Variants of a minibinder against the archaeal protein DRO07_01565

The site posed a problem of mixed chemistry: a binder had to fit a largely helical surface where a tryptophan and an isoleucine lay among small hydroxyl groups and charges of both signs. The target was the UPF0147 protein DRO07_01565 from Archaea, and the 89-residue minibinder faced it with helices 3 and 4 and the loop between them. Nothing here was measured, and structures and outcomes alike were computed predictions.

Target sequence: MDEKIKKELKEALEIMQEIIDDRAVPRNIRKVVSDALEKINKGKPTTVDCSMAIYLLDDISNDINMPAYTRTSIWTAISRLESVKEHIKELE

Starting binder: MSLEKFLEKLKEILQKLIDKVESAPSVSEAVYDAYYAAKAIADESNEIAQPALNDLKFIADNLDDPEEVVRLARYGQQALQSHIDELRQ

This is the structural model for those sequences.
């Protein structure tokens, strides 16, 4: 897997794992972030995998119970996944 | 500038980016303009705002799809509004 894709994917996975481990984040949000992480936590994620993860993260972004710092983290995670998706397309 | 005022201005900068990107062909240039505008006003208020600046720079360096950039700018506005709301409590 391309080194740039690996680095960006690792950054996204780390951010998402931090959200999953954060007990201050409501359980429903942690569950959705976990589901999104599962879409991309594999040896060679596809652009469809990235789009599904982004969709899941976008779907909870309107939740008013999400802490502001978590919204910022989700924003960062989505930006990394968008970049991974673009770079995968460049290789296909 | 106060952190709250900076966050309000950053939301306005993101709105200008959204309007400009939808009508202009150069996505990367539009995002860099937004980044430098935000950086120029973000002096000593970096704790909550710094992730937003980092994301703008990442977007400028790495993304060139106008629809994705607009979507990210709108997510950013929501995140900034949540920080503003917390400051006003």
């Amino acid at each position: 897997m391309d080194e740039k894709i690996k680095k960006e994917l690792k950054e996204a996975l780390e951010i998402m794992q931090e959200i999953i481990d954060d007990r201050a984040v409501p359980r429903n949000i942690r569950k959705v972030v976990s589901d999104a992480l599962e879409k991309i936590n594999k040896g060679k994620p596809t652009t469809v995998d990235c789009s599904m993860a982004i969709y899941l993260l976008d779907d909870i972004s309107n939740d008013i119970n999400m802490p502001a710092y978590t919204r910022t983290s989700i924003w960062t995670a989505i930006s990394r996944l968008e970049s991974v998706k673009e770079h995968i397309k460049e290789l296909e | 500038m106060s952190l709250e005022k900076f966050l309000e201005k950053l939301k306005e900068i993101l709105q200008k980016l959204i309007d400009k990107v939808e009508s202009a062909p150069s996505v990367s240039e539009a995002v860099y303009d937004a980044y430098y505008a935000a950086k120029a006003i973000a002096d000593e208020s970096n704790e909550i705002a710094q992730p937003a600046l980092n994301d703008l720079k990442f977007i400028a360096d790495n993304l060139d799809d106008p629809e994705e950039v607009v979507r990210l700018a709108r997510y950013g506005q929501q995140a900034l509004q949540s920080h503003i709301d917390e400051l006003r409590q």

Each round made mutations in the working design, meaning the best variant up to that point, and was judged against it.

In round 1, with isoleucine in place of His83, the binder was predicted to grip the target far worse. On helix 4, the histidine had rested against target Ala68 and hydrogen-bonded to target Thr72. An isoleucine side chain cannot form that bond, a plausible cause, although the variant could not be placed reliably on the target. Histidine stayed.

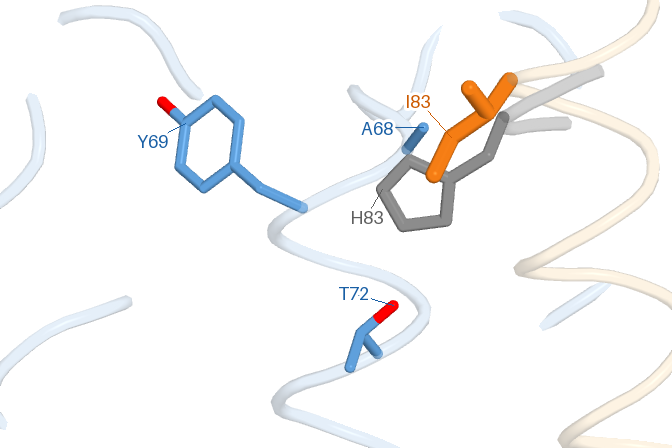
Isoleucine (new side chain, orange) in place of His83 (old side chain, gray), overlaid on the earlier pose, with target Ala68, Tyr69 and Thr72 in blue. Each close-up shows one of several predicted models, with close polar atoms joined by dashes; the discussion ignores those that don't recur across predictions.

In round 2, predicted binding with aspartate in place of Glu86 worsened sharply. This helix 4 glutamate had touched target Ala68 and hydrogen-bonded to its backbone. The variant gave no dependable binding arrangement and was dropped. Aspartate keeps the charge but is one carbon shorter, which suggested that reach mattered.

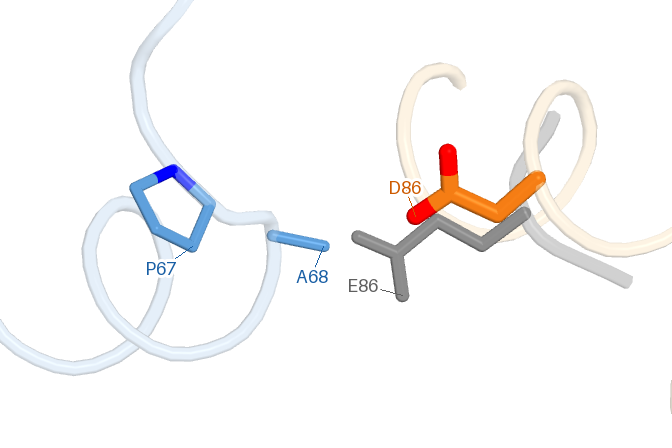
Aspartate in place of Glu86, overlaid on the earlier pose, with target Pro67 and Ala68.

As for asparagine in place of Asp55, in round 3, modelled binding improved greatly, and the variant became the working design. The helix 3 residue still lay against target Trp75 and Thr76 and hydrogen-bonded to the latter. Its salt bridge to target Arg80 disappeared, as did a hydrogen bond from binder Gln78 to target Asn62. These losses did not explain the gain, though a neutral amide may have been less costly to shield from water than a carboxylate.

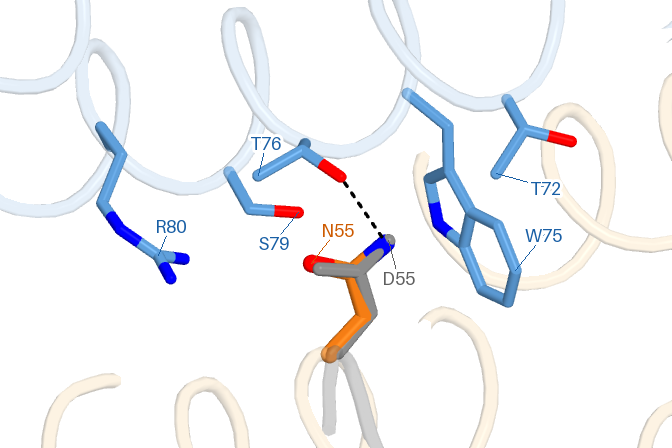
Asparagine in place of Asp55, with target Trp75, Thr76, Ser79 and Arg80.

With phenylalanine in place of Ala52, the round 4 binder was expected to grip the target better, and the mutation was kept. Both side chains met target Trp75 from helix 3, but the ring probably covered more of the indole. Binder Ile59 also came against that tryptophan, while binder Asn55 traded its hydrogen bond to target Thr76 for bonds to target Ser79 and Arg80.

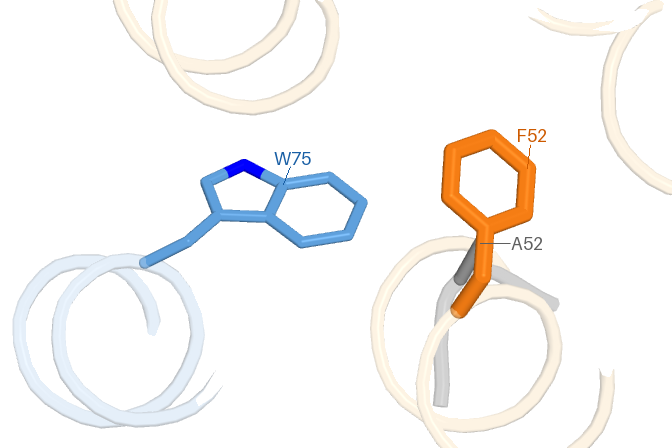
Phenylalanine in place of Ala52, with target Trp75.

Computed binding with glutamate in place of Tyr75 worsened greatly in round 5. The helix 4 tyrosine had lain against target Asp58, Trp75 and Ile78, hydrogen-bonding to the aspartate. Glutamate lost those contacts and put a negative charge beside that aspartate, so repulsion and lost packing probably both contributed. Tyrosine was retained.

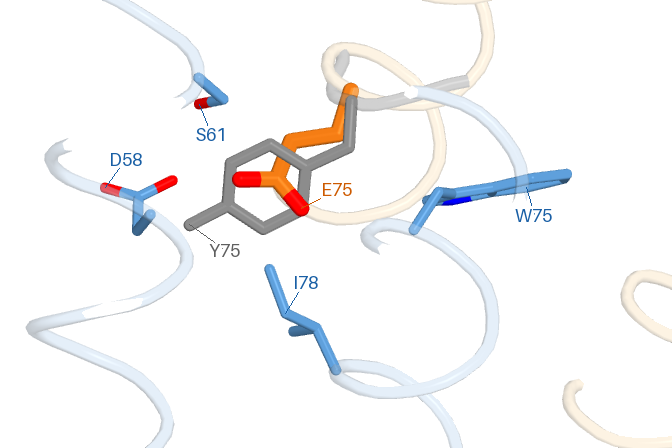
Glutamate in place of Tyr75, with target Asp58, Trp75 and Ile78.

When it came to phenylalanine in place of Leu63, in round 6, predicted binding was essentially unaffected. The loop leucine had touched target Glu82, Ser83 and Glu86, and the ring kept all but the last. Binder Gln78 gained a hydrogen bond to the backbone of target Ser61, while binder Leu72 left target Ile78. These shifts may have offset each other, and leucine stayed.

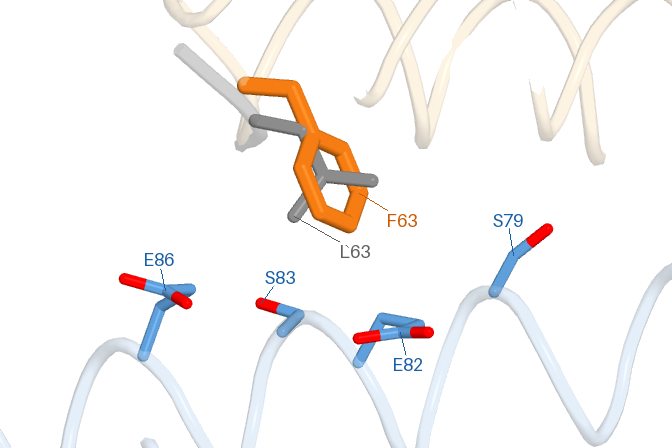
Phenylalanine in place of Leu63, with target Glu82, Ser83 and Glu86.

With histidine in place of Arg71, the round 7 binder was modelled as gripping the target about the same. This helix 4 position exchanged a salt bridge with target Glu82 for a hydrogen bond to target Asp58. Binder Tyr75 in turn left that aspartate and met target Ser61 and Ile74. The salt bridge appeared replaceable, but the mutation was not adopted.

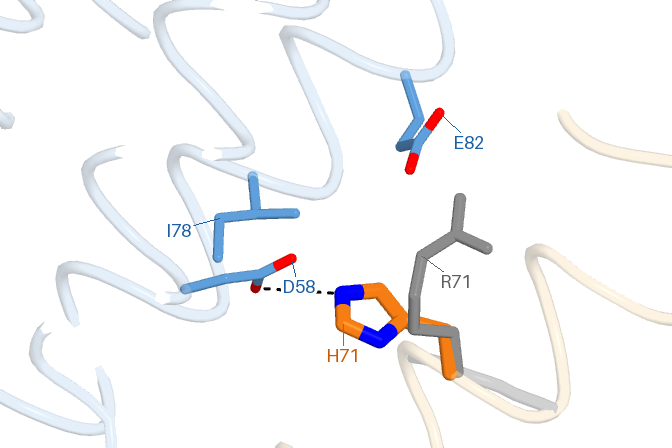
Histidine in place of Arg71, with target Asp58, Ile78 and Glu82.

In round 8, predicted binding with leucine in place of Glu86 worsened greatly. The leucine made no lasting contact with the target, and its side chain had no way to bond to the backbone of target Ala68. A nonpolar group seemed unable to replace that polar attachment, and glutamate remained.

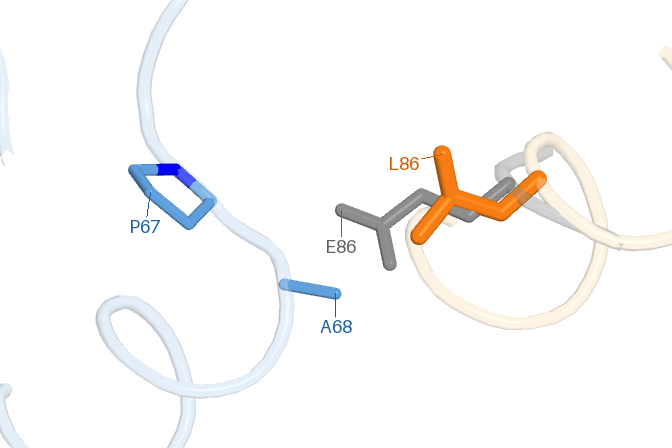
Leucine in place of Glu86, with target Pro67 and Ala68.

As for tryptophan in place of Phe52 together with isoleucine in place of Leu72, in round 9, modelled binding suffered badly. The new tryptophan still met target Trp75. On helix 4, isoleucine kept leucine's backbone hydrogen bond to target Trp75 and its contact with target Ser79, but leaned on target Trp75 and Glu82 instead of Ile78. Binder Tyr75 also lost its hydrogen bond to target Asp58. Either the larger ring or the altered branching could have disturbed the fit, and neither was kept.

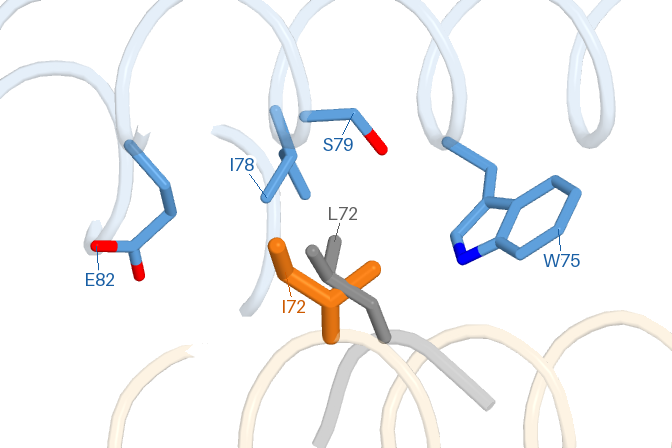
Isoleucine in place of Leu72, with target Trp75, Ile78, Ser79 and Glu82.

With phenylalanine in place of Glu86, the round 10 binder was predicted to grip the target far worse and was set aside. The ring found no stable partner, and the hydrogen bond to the backbone of target Ala68 was gone. Alongside aspartate and leucine, this suggested a need for both a hydrogen bond acceptor and the length to deliver it.

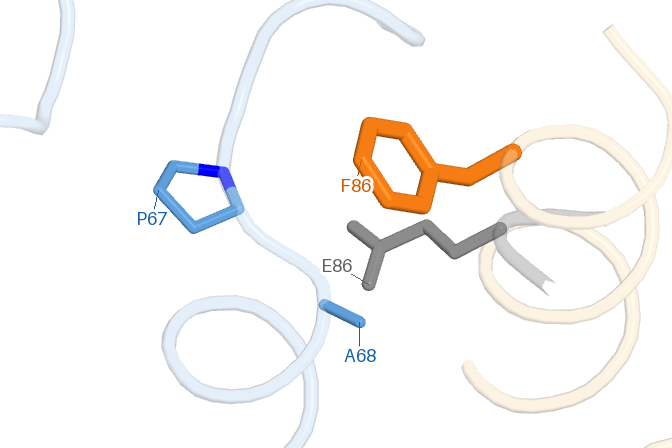
Phenylalanine in place of Glu86, with target Pro67 and Ala68.

In round 11, computed binding with valine in place of Phe58 and serine in place of Asp65 worsened sharply. From helix 3, phenylalanine had spanned target Glu8, Ser79, Arg80 and Ser83, whereas valine reached only the arginine. The loop serine removed a negative charge near target Glu86 but made no persistent contact. Lost ring packing seemed the likelier cause, though the mutations were not tested apart. Both were dropped.

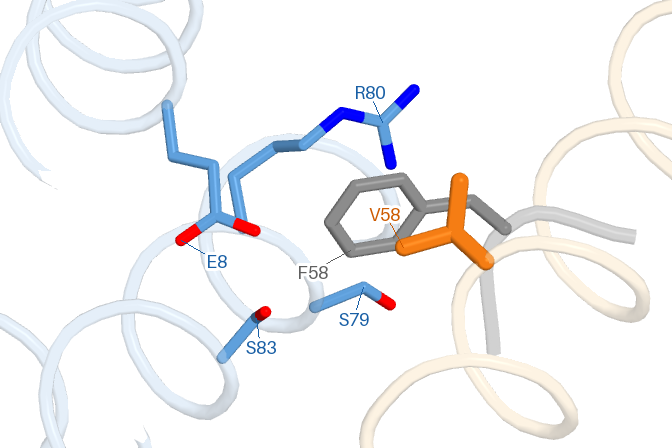
Valine in place of Phe58, with target Glu8, Ser79, Arg80 and Ser83.

In the case of isoleucine in place of Phe58 and serine in place of Gln78, in round 12, predicted binding suffered heavily. Isoleucine, like valine, reached only target Arg80, and hydrogen bonds were lost from binder Asn55 to that arginine and from binder Asn62 to target Lys4. Binder position 78, on helix 4, only grazed the target before and after. This again pointed to the missing ring without isolating it, and the pair was discarded.

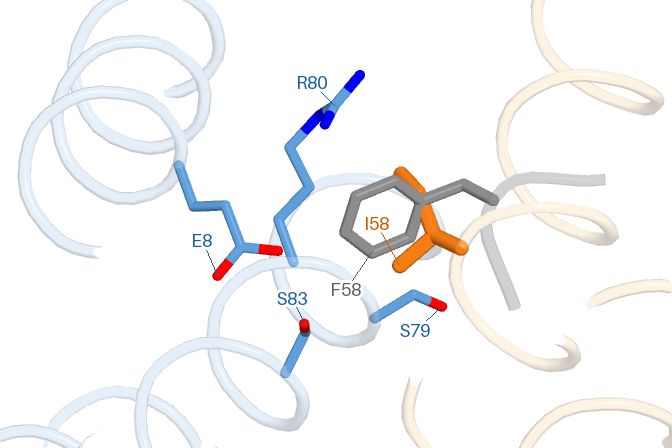
Isoleucine in place of Phe58, with target Glu8, Ser79, Arg80 and Ser83.

With tyrosine in place of Ala79, the round 13 binder was expected to grip the target far worse. The helix 4 alanine had sat against target Arg71. Tyrosine kept that contact and added target Thr72, while binder Ile59 came off target Trp75. The contacts offered no clear explanation, though a large ring may have crowded a close approach. Alanine stayed.

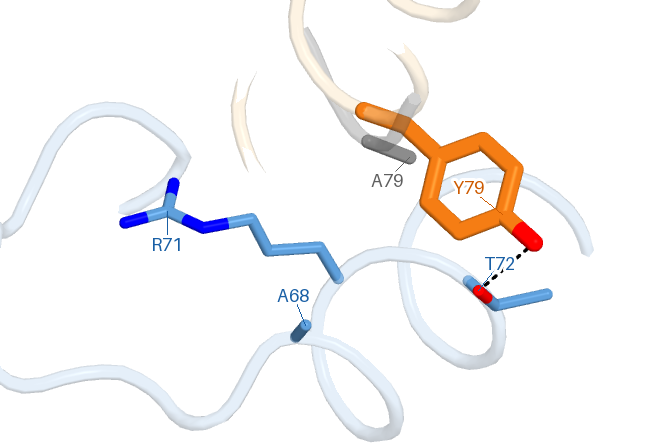
Tyrosine in place of Ala79, with target Ala68, Arg71 and Thr72.

Modelled binding with glycine in place of Leu72 worsened in round 14. The backbone hydrogen bond to target Trp75 survived, but the packing against target Ile78 and Ser79 went with the side chain. That loss probably accounted for the decline, and glycine may also have loosened the helix. Leucine was retained.

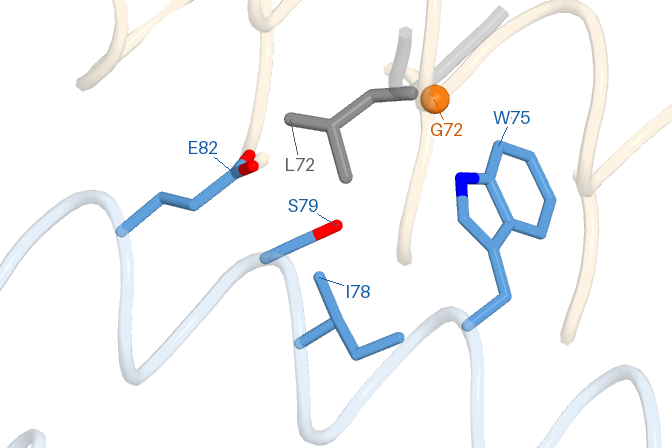
Glycine in place of Leu72, with target Trp75, Ile78 and Ser79.

As for aspartate in place of Phe58 and tryptophan in place of Gln78, in round 15, predicted binding suffered severely. No trustworthy model of the complex emerged, so the new contacts were unknown. Replacing a broad ring with an acid near target Glu8 could have been responsible, as could added bulk at binder position 78. Neither mutation went forward.

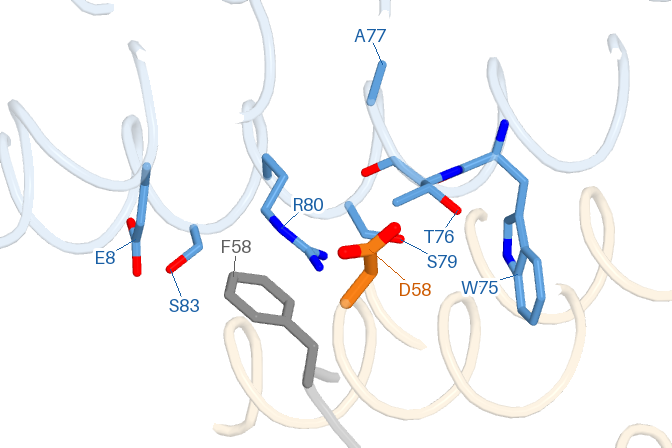
Aspartate in place of Phe58, overlaid on the earlier pose, with target Glu8, Ser79, Arg80 and Ser83.

With lysine in place of Leu63, the round 16 binder was predicted to grip the target far worse, and its position on the target was uncertain. Leucine had lain against target Glu82, Ser83 and Glu86, where a positive charge might have seemed suitable. Since phenylalanine had been tolerated, nonpolar packing probably mattered more here than charge pairing. Leucine stayed.

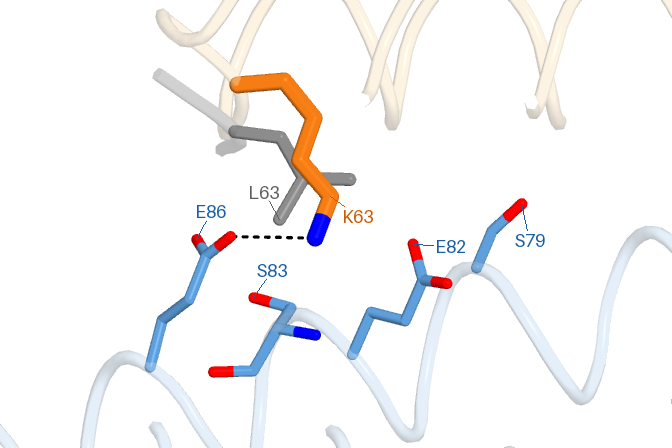
Lysine in place of Leu63, with target Glu82, Ser83 and Glu86.

In round 17, predicted binding with arginine in place of Asp64 and valine in place of Glu68 improved, and both entered the working design. The loop aspartate had only brushed target Glu86, whereas binder Arg64 and Asp65 now made backbone hydrogen bonds to it. On helix 4, glutamate had pressed its charge close to target Glu82 and Glu86, and valine kept contact with the former without that charge. Reduced repulsion was a reasonable explanation, but neither mutation could be credited alone.

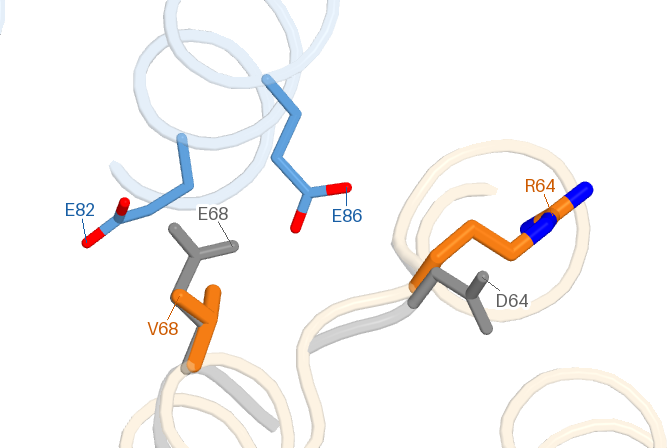
Valine in place of Glu68 and arginine in place of Asp64, with target Glu82 and Glu86.

When it came to arginine in place of Val68 and histidine in place of Tyr75, in round 18, computed binding was about the same. Arginine formed salt bridges with target Glu82 and Glu86 but approached the positive target Lys85. Histidine kept tyrosine's contacts with target Trp75 and Ile78 and hydrogen-bonded to target Asp58, which tyrosine no longer did in the working design. The mutations may each have been neutral or may have cancelled, and neither was adopted.

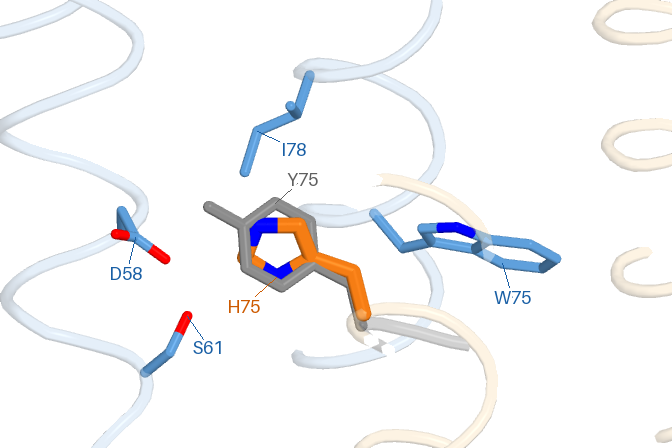
Histidine in place of Tyr75, with target Asp58, Trp75 and Ile78.

The best of the series was the round 17 design, with phenylalanine in place of Ala52, asparagine in place of Asp55, arginine in place of Asp64 and valine in place of Glu68. It was predicted to bind far better than the starting binder, and its interface was modelled with confidence.

Final binder: MSLEKFLEKLKEILQKLIDKVESAPSVSEAVYDAYYAAKAIADESNEIAQPFLNNLKFIADNLRDPEVVVRLARYGQQALQSHIDELRQ

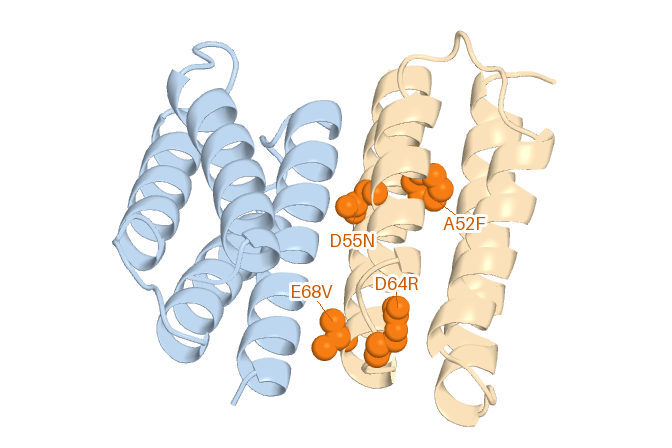
The whole final complex, with the target in pale blue, the binder in pale orange and the side chains that differ from the start as orange spheres.

On binder helix 3, the predictions favored phenylalanine at position 52 against target Trp75, a neutral amide over an acid at 55, and phenylalanine at 58, although that ring was only ever replaced alongside another mutation. In the binder's loop, they favored a large nonpolar residue, leucine or phenylalanine, at 63. Near target Glu82 and Glu86, they preferred binder Arg64 and Val68, taken together, to the original acids.

On binder helix 4, the predictions favored leucine at 72 and a ring at 75 to cover the area around target Trp75 and Ile78, and a small residue at 79. Beyond these, they favored histidine at 83 and glutamate at 86, for hydrogen bonds to target Thr72 and the backbone of target Ala68, respectively. The changes to avoid in the binder, by the same predictions, were an acid facing target Asp58, lysine at 63, glycine at 72, a bulky ring at 79, isoleucine at 83, and a shorter or nonpolar side chain at 86.